# A nanobody interface with a lytic murein transglycosylase

The target was a lytic murein transglycosylase from unclassified Synergistota.

Target sequence: METALVQAAAFWKYSIKYSAPIDLVIAVAQTESRFDPGARSPAGAAGVMQVMWRVHSGLLLANGIMDEAQLHDPELGIAAGSLLLSRYLRAEGDVKTALGRYFGGSPTVYWKRVSRNLEWLHRADIVPRLAP

Starting nanobody, numbered sequentially along the chain: DVQLQASGGGSVQAGGSLRLSCVASQNGVRFFEAGWYRQVPGSQRERVALIFSDFINYAGSVEGRFTISRDNAKNSIYLQMNNLKPEDSAVYYCRASNLDSYWGQGTQVTVSS

Computed backbone of the complex, before any changes:
Amino acid sequence: METALVQAAAFWKYSIKYSAPIDLVIAVAQTESRFDPGARSPAGAAGVMQVMWRVHSGLLLANGIMDEAQLHDPELGIAAGSLLLSRYLRAEGDVKTALGRYFGGSPTVYWKRVSRNLEWLHRADIVPRLAP
Amino acid sequence: DVQLQASGGGSVQAGGSLRLSCVASQNGVRFFEAGWYRQVPGSQRERVALIFSDFINYAGSVEGRFTISRDNAKNSIYLQMNNLKPEDSAVYYCRASNLDSYWGQGTQVTVSS
Repeated sequence: METALVQAAAFWKYSIKYSAPIDLVIAVAQTESRFDPGARSPAGAAGVMQVMWRVHSGLLLANGIMDEAQLHDPELGIAAGSLLLSRYLRAEGDVKTALGRYFGGSPTVYWKRVSRNLEWLHRADIVPRLAP
Repeated sequence: DVQLQASGGGSVQAGGSLRLSCVASQNGVRFFEAGWYRQVPGSQRERVALIFSDFINYAGSVEGRFTISRDNAKNSIYLQMNNLKPEDSAVYYCRASNLDSYWGQGTQVTVSS
């Protein structure tokens, strides 16, 4: 599957670029869209990472993501989500609270969903663990 | 059911070093996230250091002086604290989480000038 290879490469590239944990980025993508670049919510969340252009356009423009349609591009959508997640992780006291900022709703409900996907990824050994 | 045991606190003069340890009581429990937090009386507990997979983040006030690490084989989380300052005095708590969140009982760090 061509989009699966594009997305895999993007997850590696942008987790490194933005210093975000790749397993968390992938778990968020699965939670948000099940890796569907075409996904769009009624509120306007777009792409694999379900990023809101209206909320984040200033940051996205400053980082080379030039319009809302690009959030539907598998690579650029993952770049946008990885960037946002990295910034929330640095700003908040823990990952659950950072995910609550990303989601814009209940951190407890969202954490439960993301954690289930994290457990699945780790059990299946889909993403190689980086040595310390 | 999981218990975190924090240790390594104590009194030290400014410029000194301490190493905090936090050990999980139950083997085989996997944690996604681990961290160290500190609290002075009357203040909110604040994040000192966080580790999640290969992601590590520090509070700005401790960056360059503190190092978080973990040893999954020993179910342990560490905080190496160098060049300690009086403002680092606090009760330090370890935290670990998977679906659930667990806190250690805290260990006092006192840095005298």

All structures and outcomes described here were computed predictions, not experimental results.

## The binding loops and the target helix around Trp111

The first candidate carried isoleucine in place of Phe32 and aspartate in place of Leu50. In the starting nanobody, the initial reference, Phe32 of CDR1 lay against the target's helical residues Trp111, Ser115, Leu118, Glu119 and His122, while Leu50 of CDR2 grazed target Val95. The result was a large loss of predicted affinity, with no reliable bound structure. A poor fit of isoleucine against the helix, or a charge beside nonpolar Val95, could have been responsible.

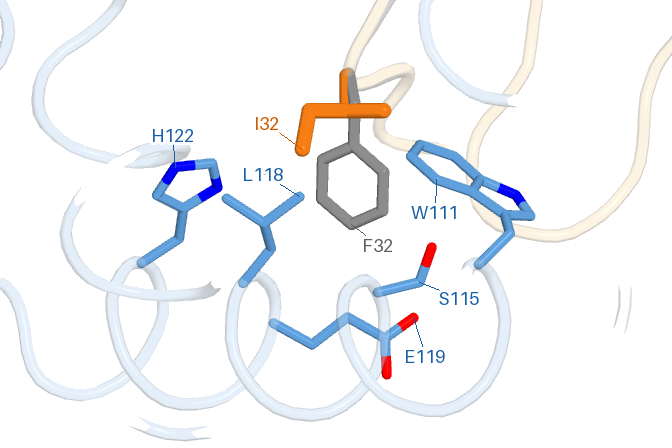
Isoleucine (orange) in place of Phe32 (gray), overlaid on the reference pose, with target Trp111, Ser115, Leu118, Glu119 and His122 in blue. Here and below, any dashes link polar atoms that lie close in one sampled model; the text follows the consensus of the predictions, so the two can differ.

The next candidate had serine in place of Phe32, isoleucine in place of Phe55 and valine in place of Ile56. Phe32 covered the target helix; in CDR2, Phe55 rested on target Pro21 and Leu89, and Ile56 had no consistent partner. These changes were predicted to hurt binding severely. The nanobody could not be placed with confidence, plausibly because removing both rings sacrificed too much nonpolar surface.

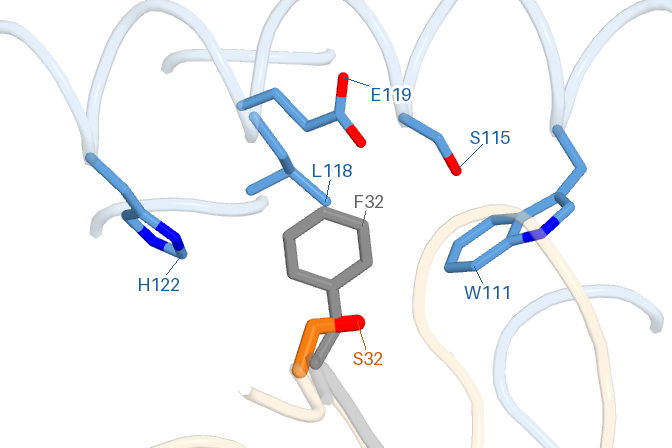
Serine in place of Phe32, overlaid on the reference pose beside target Trp111, Leu118 and His122.

Phenylalanine in place of Asp54 was combined with tyrosine in place of Leu99. Asp54 of CDR2 only brushed target Pro21, and Leu99 of CDR3 lay against target Ser115. Modelled affinity fell far below that of the reference. No dependable complex emerged, and the modest original contacts did not explain so large an effect.

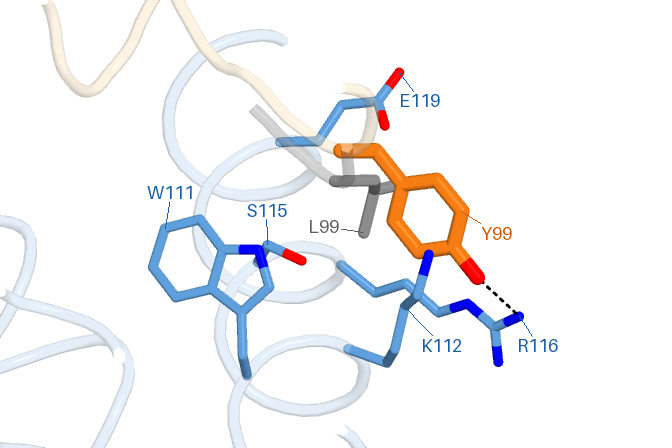
Tyrosine in place of Leu99, near target Lys112, Ser115 and Arg116.

Another candidate carried leucine in place of Phe32, on the target helix, and tryptophan in place of Phe55, beside target Pro21 and Leu89. For predicted binding the pair was beneficial, and this candidate became the reference. Leu32 retained contact with target Trp111, Ser115 and Leu118, while Trp55 kept the old ring's partners and also reached target Gly93 and Val95. Hydrogen bonds from framework Tyr37 and Arg47 to the target backbone at Gly93 and Glu92, respectively, were lost. Better nonpolar packing may have outweighed that cost, although neither replacement was tested alone.

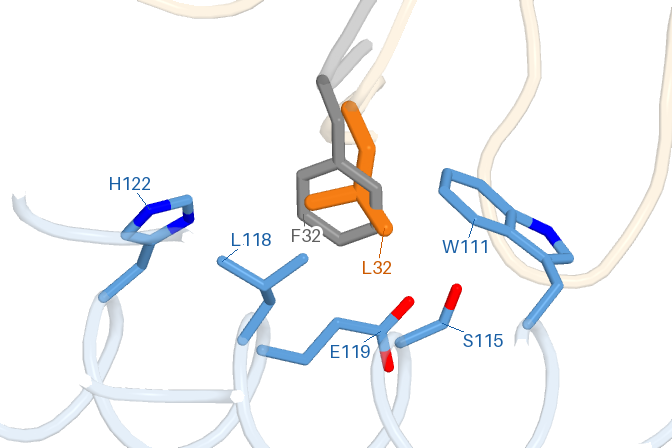
Leucine in place of Phe32, beside target Trp111, Ser115 and Leu118.

## CDR3 and the surface around target Asp94

Threonine in place of Asp54 came with arginine in place of Ser97 and glutamate in place of Leu99. Asp54 and Ser97 made only glancing contact with target Pro21 and Trp111, respectively, and Leu99 lay against target Lys112 and Ser115. The candidate gave a gain in predicted affinity and became the reference. Thr54 remained peripheral, but Arg97 formed a salt bridge with target Asp94 and lay along Lys96 and Trp111. Glu99 formed salt bridges with target Lys112 and Arg116, and its backbone hydrogen-bonded to Trp111. Matching CDR3's charges to opposite charges on the target was the likeliest explanation.

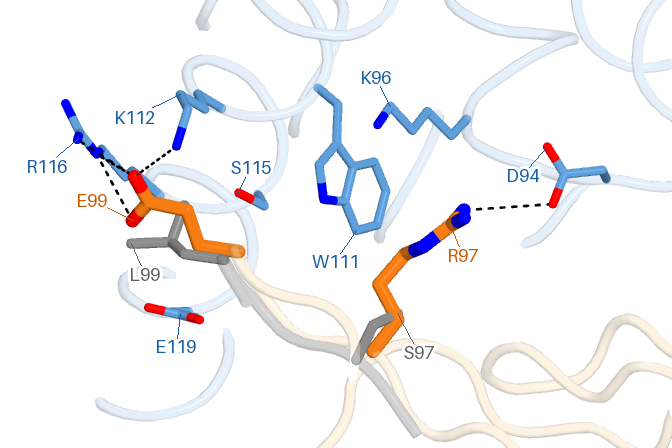
Glutamate in place of Leu99 and arginine in place of Ser97, with target Asp94, Trp111, Lys112 and Arg116.

The following candidate had phenylalanine in place of Trp55, isoleucine in place of Arg97 and leucine in place of Glu99. Trp55 touched target Pro21, Leu89, Gly93 and Val95, while the CDR3 pair supplied the salt bridges just described. The change was predicted to hurt binding. Phe55 kept the same partners, but Ile97 touched only target Trp111, Leu99 skimmed the helix, and binder Glu33 lost its hold on target Val95. The missing CDR3 salt bridges probably mattered, even though framework Arg47 gained one with target Asp94.

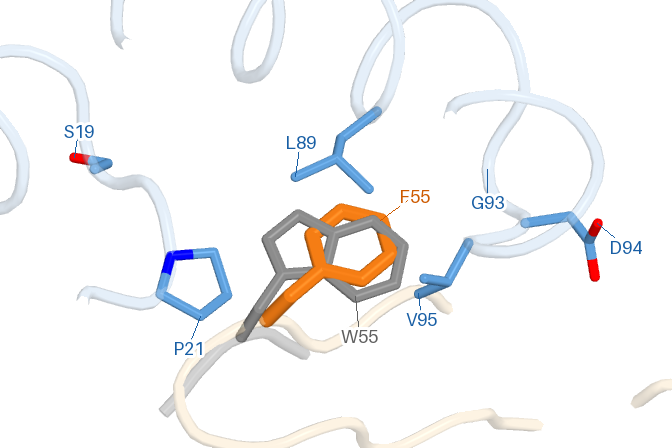
Phenylalanine in place of Trp55, with target Pro21, Leu89, Gly93 and Val95.

Isoleucine in place of Leu32 was tried with threonine in place of Asn57 and glycine in place of Arg95. Leu32 lay on the target helix, Asn57 of CDR2 touched target Gly93, and Arg95 of CDR3 formed a salt bridge with target Asp94. Computed affinity fell sharply relative to the reference, and no credible binding geometry remained. Isoleucine branches closer to the backbone than leucine and may have fitted poorly, but deleting the arginine side chain was an equally plausible cause.

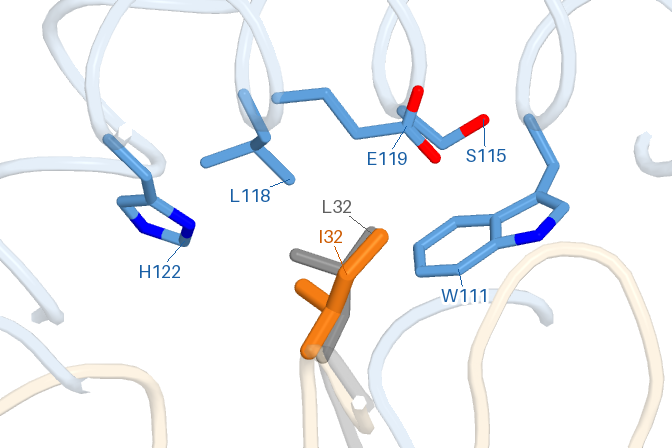
Isoleucine in place of Leu32, facing target Trp111, Ser115 and Leu118.

A further candidate carried proline in place of Phe52, tyrosine in place of Arg97 and phenylalanine in place of Asn98. Phe52 of CDR2 occupied a hydrophobic patch formed by target Pro21, Leu24, Val95, Trp111 and Leu118. Arg97 paired with target Asp94, and the Asn98 backbone hydrogen-bonded to target Trp111. For predicted binding, the combination was highly detrimental, leaving the nanobody's position unresolved. Proline could have vacated the patch and distorted the loop, while tyrosine could not supply arginine's charge.

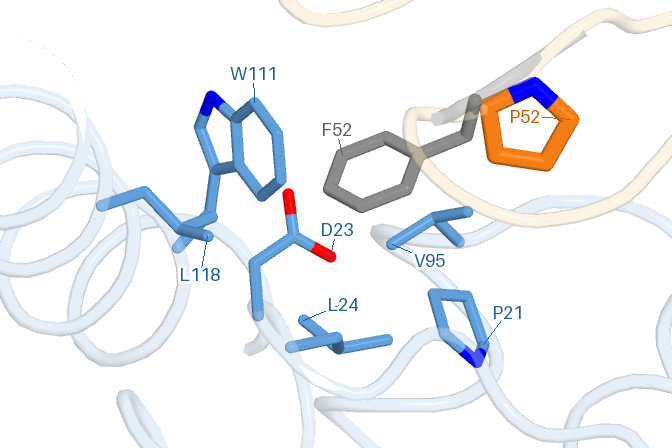
Proline in place of Phe52, overlaid on the reference pose among target Pro21, Leu24, Val95 and Leu118.

Within CDR3, tyrosine in place of Arg95 accompanied aspartate in place of Arg97 and histidine in place of Asn98. Both arginines had paired with target Asp94, and Asn98 had bonded through its backbone to target Trp111. The outcome was a loss of predicted affinity. Tyr95 found no steady partner, Asp97 formed a salt bridge with target Lys96 and a hydrogen bond to Trp111, and His98 hydrogen-bonded to target Glu119. These contacts apparently did not compensate for the lost pairing with Asp94, or for binder Glu99 losing its backbone bond to Trp111.

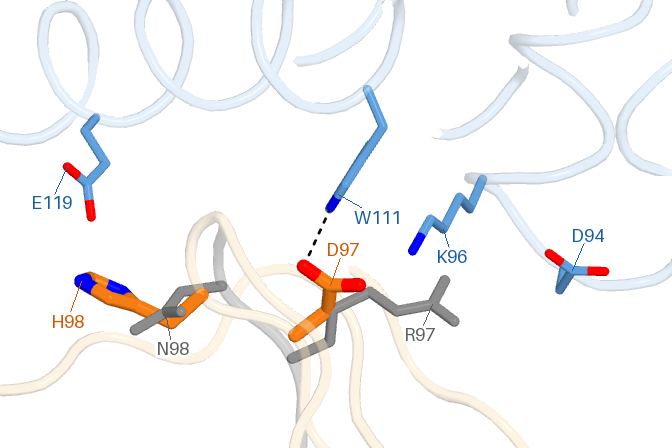
Aspartate in place of Arg97 and histidine in place of Asn98, with target Asp94, Lys96, Trp111 and Glu119.

## CDR2 and the surface from target Pro21 to Val95

Tryptophan in place of Leu50 was combined with isoleucine in place of both Phe52 and Arg95. Leu50 and Arg95 contacted target Asp94, by packing and by a salt bridge, and Phe52 covered the hydrophobic patch. The changes were expected to hurt binding greatly, and yielded no trustworthy complex. Crowding at position 50, incomplete coverage of the patch and the lost charge were all possible causes.

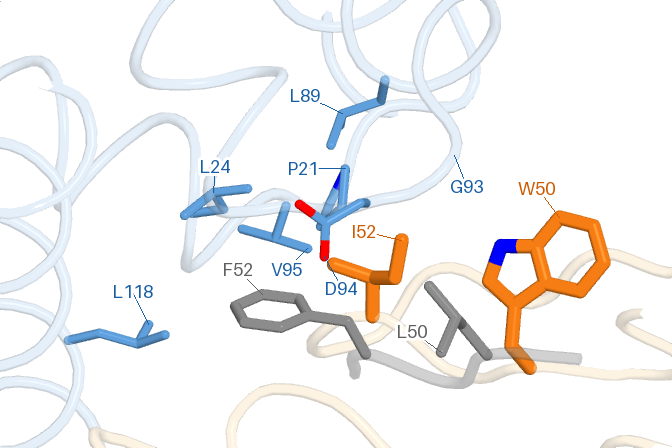
Isoleucine in place of Phe52 and tryptophan in place of Leu50, near target Pro21, Leu24, Asp94 and Val95.

The next candidate had serine in place of Glu33, glycine in place of Leu50 and asparagine in place of Ser53. Glu33 of CDR1 touched target Val95 and hydrogen-bonded to its backbone, despite lying near the like charge of Asp94. Leu50 rested on that aspartate, and Ser53 hydrogen-bonded to target Asp23. Predicted affinity dropped far below the reference, with no settled binding mode. Any relief of charge repulsion was presumably outweighed by lost packing and hydrogen bonding.

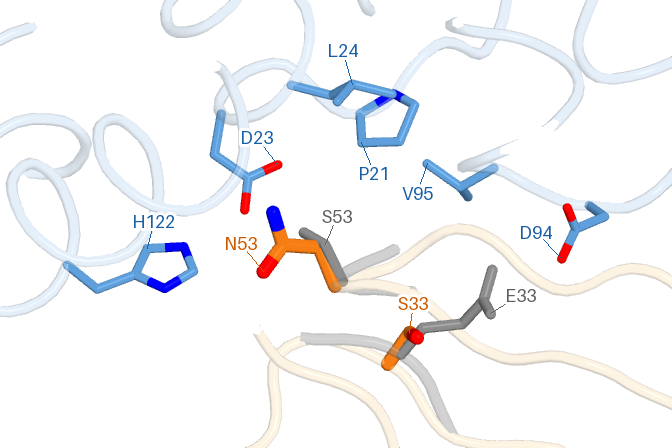
Serine in place of Glu33 and asparagine in place of Ser53, overlaid on the reference pose with target Asp23, Asp94 and Val95.

Glutamine in place of Asn57 came with tyrosine in place of Arg97 and aspartate in place of Glu99. The original residues contacted target Gly93, target Asp94 and the target's Lys112–Arg116 pair, respectively. In terms of modelled binding the set was strongly detrimental, and the complex became uncertain. Tyrosine removed a positive charge, and aspartate, though still acidic, may have been too short to reach glutamate's partners.

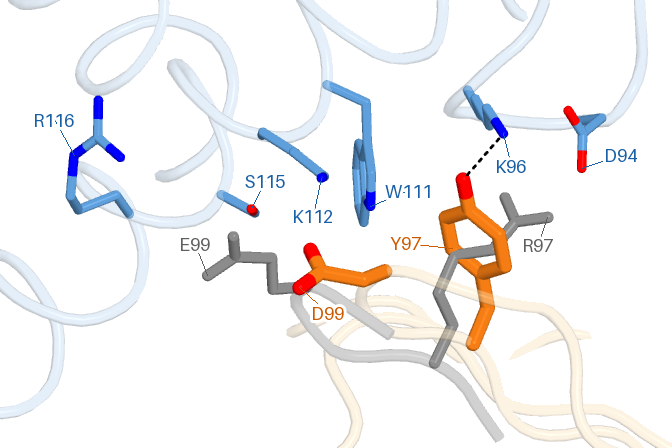
Aspartate in place of Glu99 and tyrosine in place of Arg97, with target Asp94, Lys112 and Arg116.

Another candidate carried valine in place of Ser53, arginine in place of Asn57 and threonine in place of Asn98. Ser53 bonded to target Asp23, Asn57 lay on target Gly93, and the Asn98 backbone bonded to target Trp111. A large loss of predicted affinity followed, without a reliable placement. Valine has no hydroxyl to offer Asp23, which may have contributed, as may the bulk of arginine against the target loop.

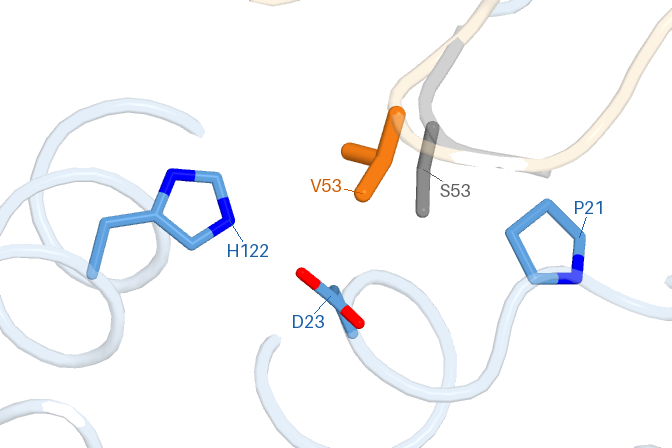
Valine in place of Ser53, near target Pro21, Asp23 and His122.

Valine in place of Leu50 was tried with phenylalanine in place of Trp55 and aspartate in place of Ser101. Leu50 touched target Asp94, Trp55 spanned target Pro21, Leu89, Gly93 and Val95, and Ser101 of CDR3 had no persistent contact. The change was predicted to help binding, and this candidate became the reference. Val50 still met Asp94, Phe55 gave up only Val95, and Asp101 remained without a partner. Binder Glu33 and Ser53 gained packing against target Asp94 and Pro21, respectively, while binder Phe52 lost contact with Trp111. The smaller side chains may have let the loops settle differently, but the contacts did not clearly explain the gain.

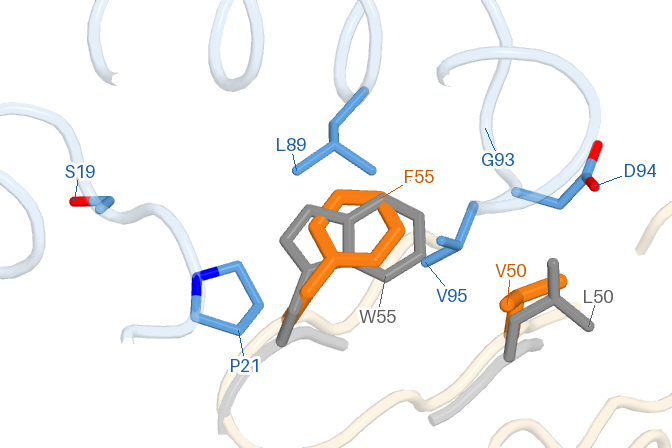
Phenylalanine in place of Trp55 and valine in place of Leu50, with target Pro21, Leu89, Gly93 and Asp94.

## Polar contacts around the hydrophobic patch

Tyrosine in place of Arg30 accompanied methionine in place of Glu33 and lysine in place of Asn57. Arg30 of CDR1 grazed target Glu119, Glu33 lay against target Asp94 and bonded to the Val95 backbone, and Asn57 touched target Gly93. Computed affinity fell steeply relative to the reference, and no convincing complex formed. Methionine's inability to reproduce the carboxylate's hydrogen bond was one possible reason.

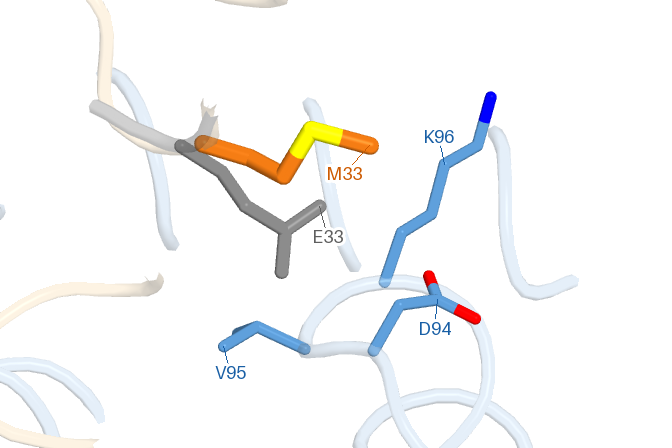
Methionine in place of Glu33, overlaid on the reference pose beside target Asp94, Val95 and Lys96.

The following candidate restored starting residues, with leucine in place of Val50, serine in place of Arg97 and leucine in place of Glu99. Val50 touched target Asp94, while Arg97 and Glu99 formed salt bridges with target Asp94 and Arg116, respectively. For predicted binding, the reversion was highly detrimental. Leu50 still met Asp94, but Ser97 had no steady contact, Leu99 merely rested on target Lys112, and binder Glu33 lost its packing. This supported the inference that the charged CDR3 pair mattered, without separating its members.

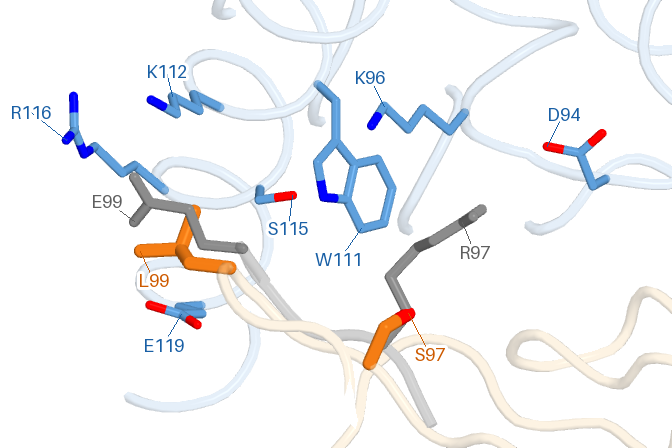
Leucine in place of Glu99 and serine in place of Arg97, with target Asp94, Trp111, Lys112 and Arg116.

Threonine in place of Ser53 was paired with lysine in place of Glu99. Ser53 touched target Pro21 and bonded to Asp23, and Glu99 engaged target Trp111, Lys112 and Arg116. The candidate showed a large loss of predicted affinity and could not be confidently positioned. Lysine was probably repelled by the basic target residues, although threonine's extra methyl group may also have interfered.

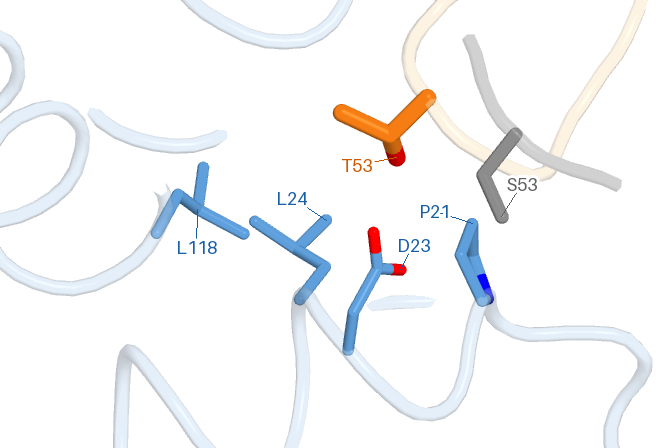
Threonine in place of Ser53, overlaid on the reference pose near target Pro21, Asp23 and Leu24.

## The interface as a whole

The best design carried Leu32, Val50, Thr54, Arg97, Glu99 and Asp101, with position 55 returned to its original phenylalanine. It was predicted to bind far better than the starting nanobody, and its interface was modelled with confidence.

Final sequence: DVQLQASGGGSVQAGGSLRLSCVASQNGVRFLEAGWYRQVPGSQRERVAVIFSTFINYAGSVEGRFTISRDNAKNSIYLQMNNLKPEDSAVYYCRARNEDDYWGQGTQVTVSS

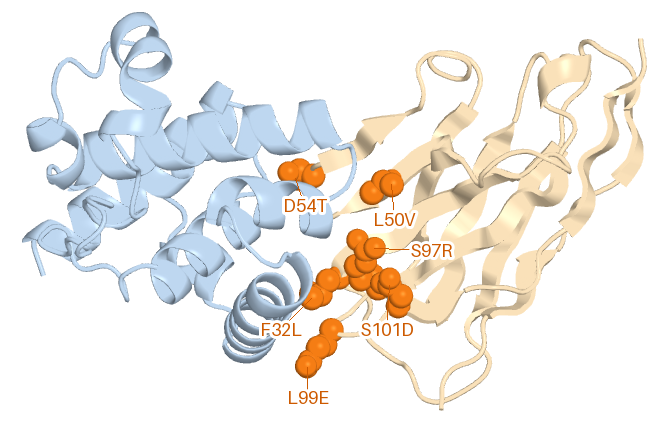
The final complex, with the target in pale blue, the nanobody in pale orange and side chains that differ from the start as orange spheres.

The predictions favored a nonpolar center: leucine at binder position 32 against target Trp111, Ser115 and Leu118, phenylalanine at 52 over target Pro21, Leu24, Val95 and Leu118, and an aromatic ring at 55 beside target Pro21 and Leu89. A modest aliphatic side chain suited position 50. Around this center they favored complementary charges, with arginine at 97 facing target Asp94 and glutamate at 99 facing target Lys112 and Arg116. They also favored keeping binder Glu33 and Ser53 for their hydrogen bonds to the target's Val95 backbone and Asp23, along with binder Asn57, Arg95 and Asn98.

The predictions disfavored candidates with isoleucine or serine at 32, no ring at 52, aspartate, glycine or tryptophan at 50, or removal of the CDR3 charges. Because every candidate combined replacements, these preferences were better supported for groups of residues than for any single position.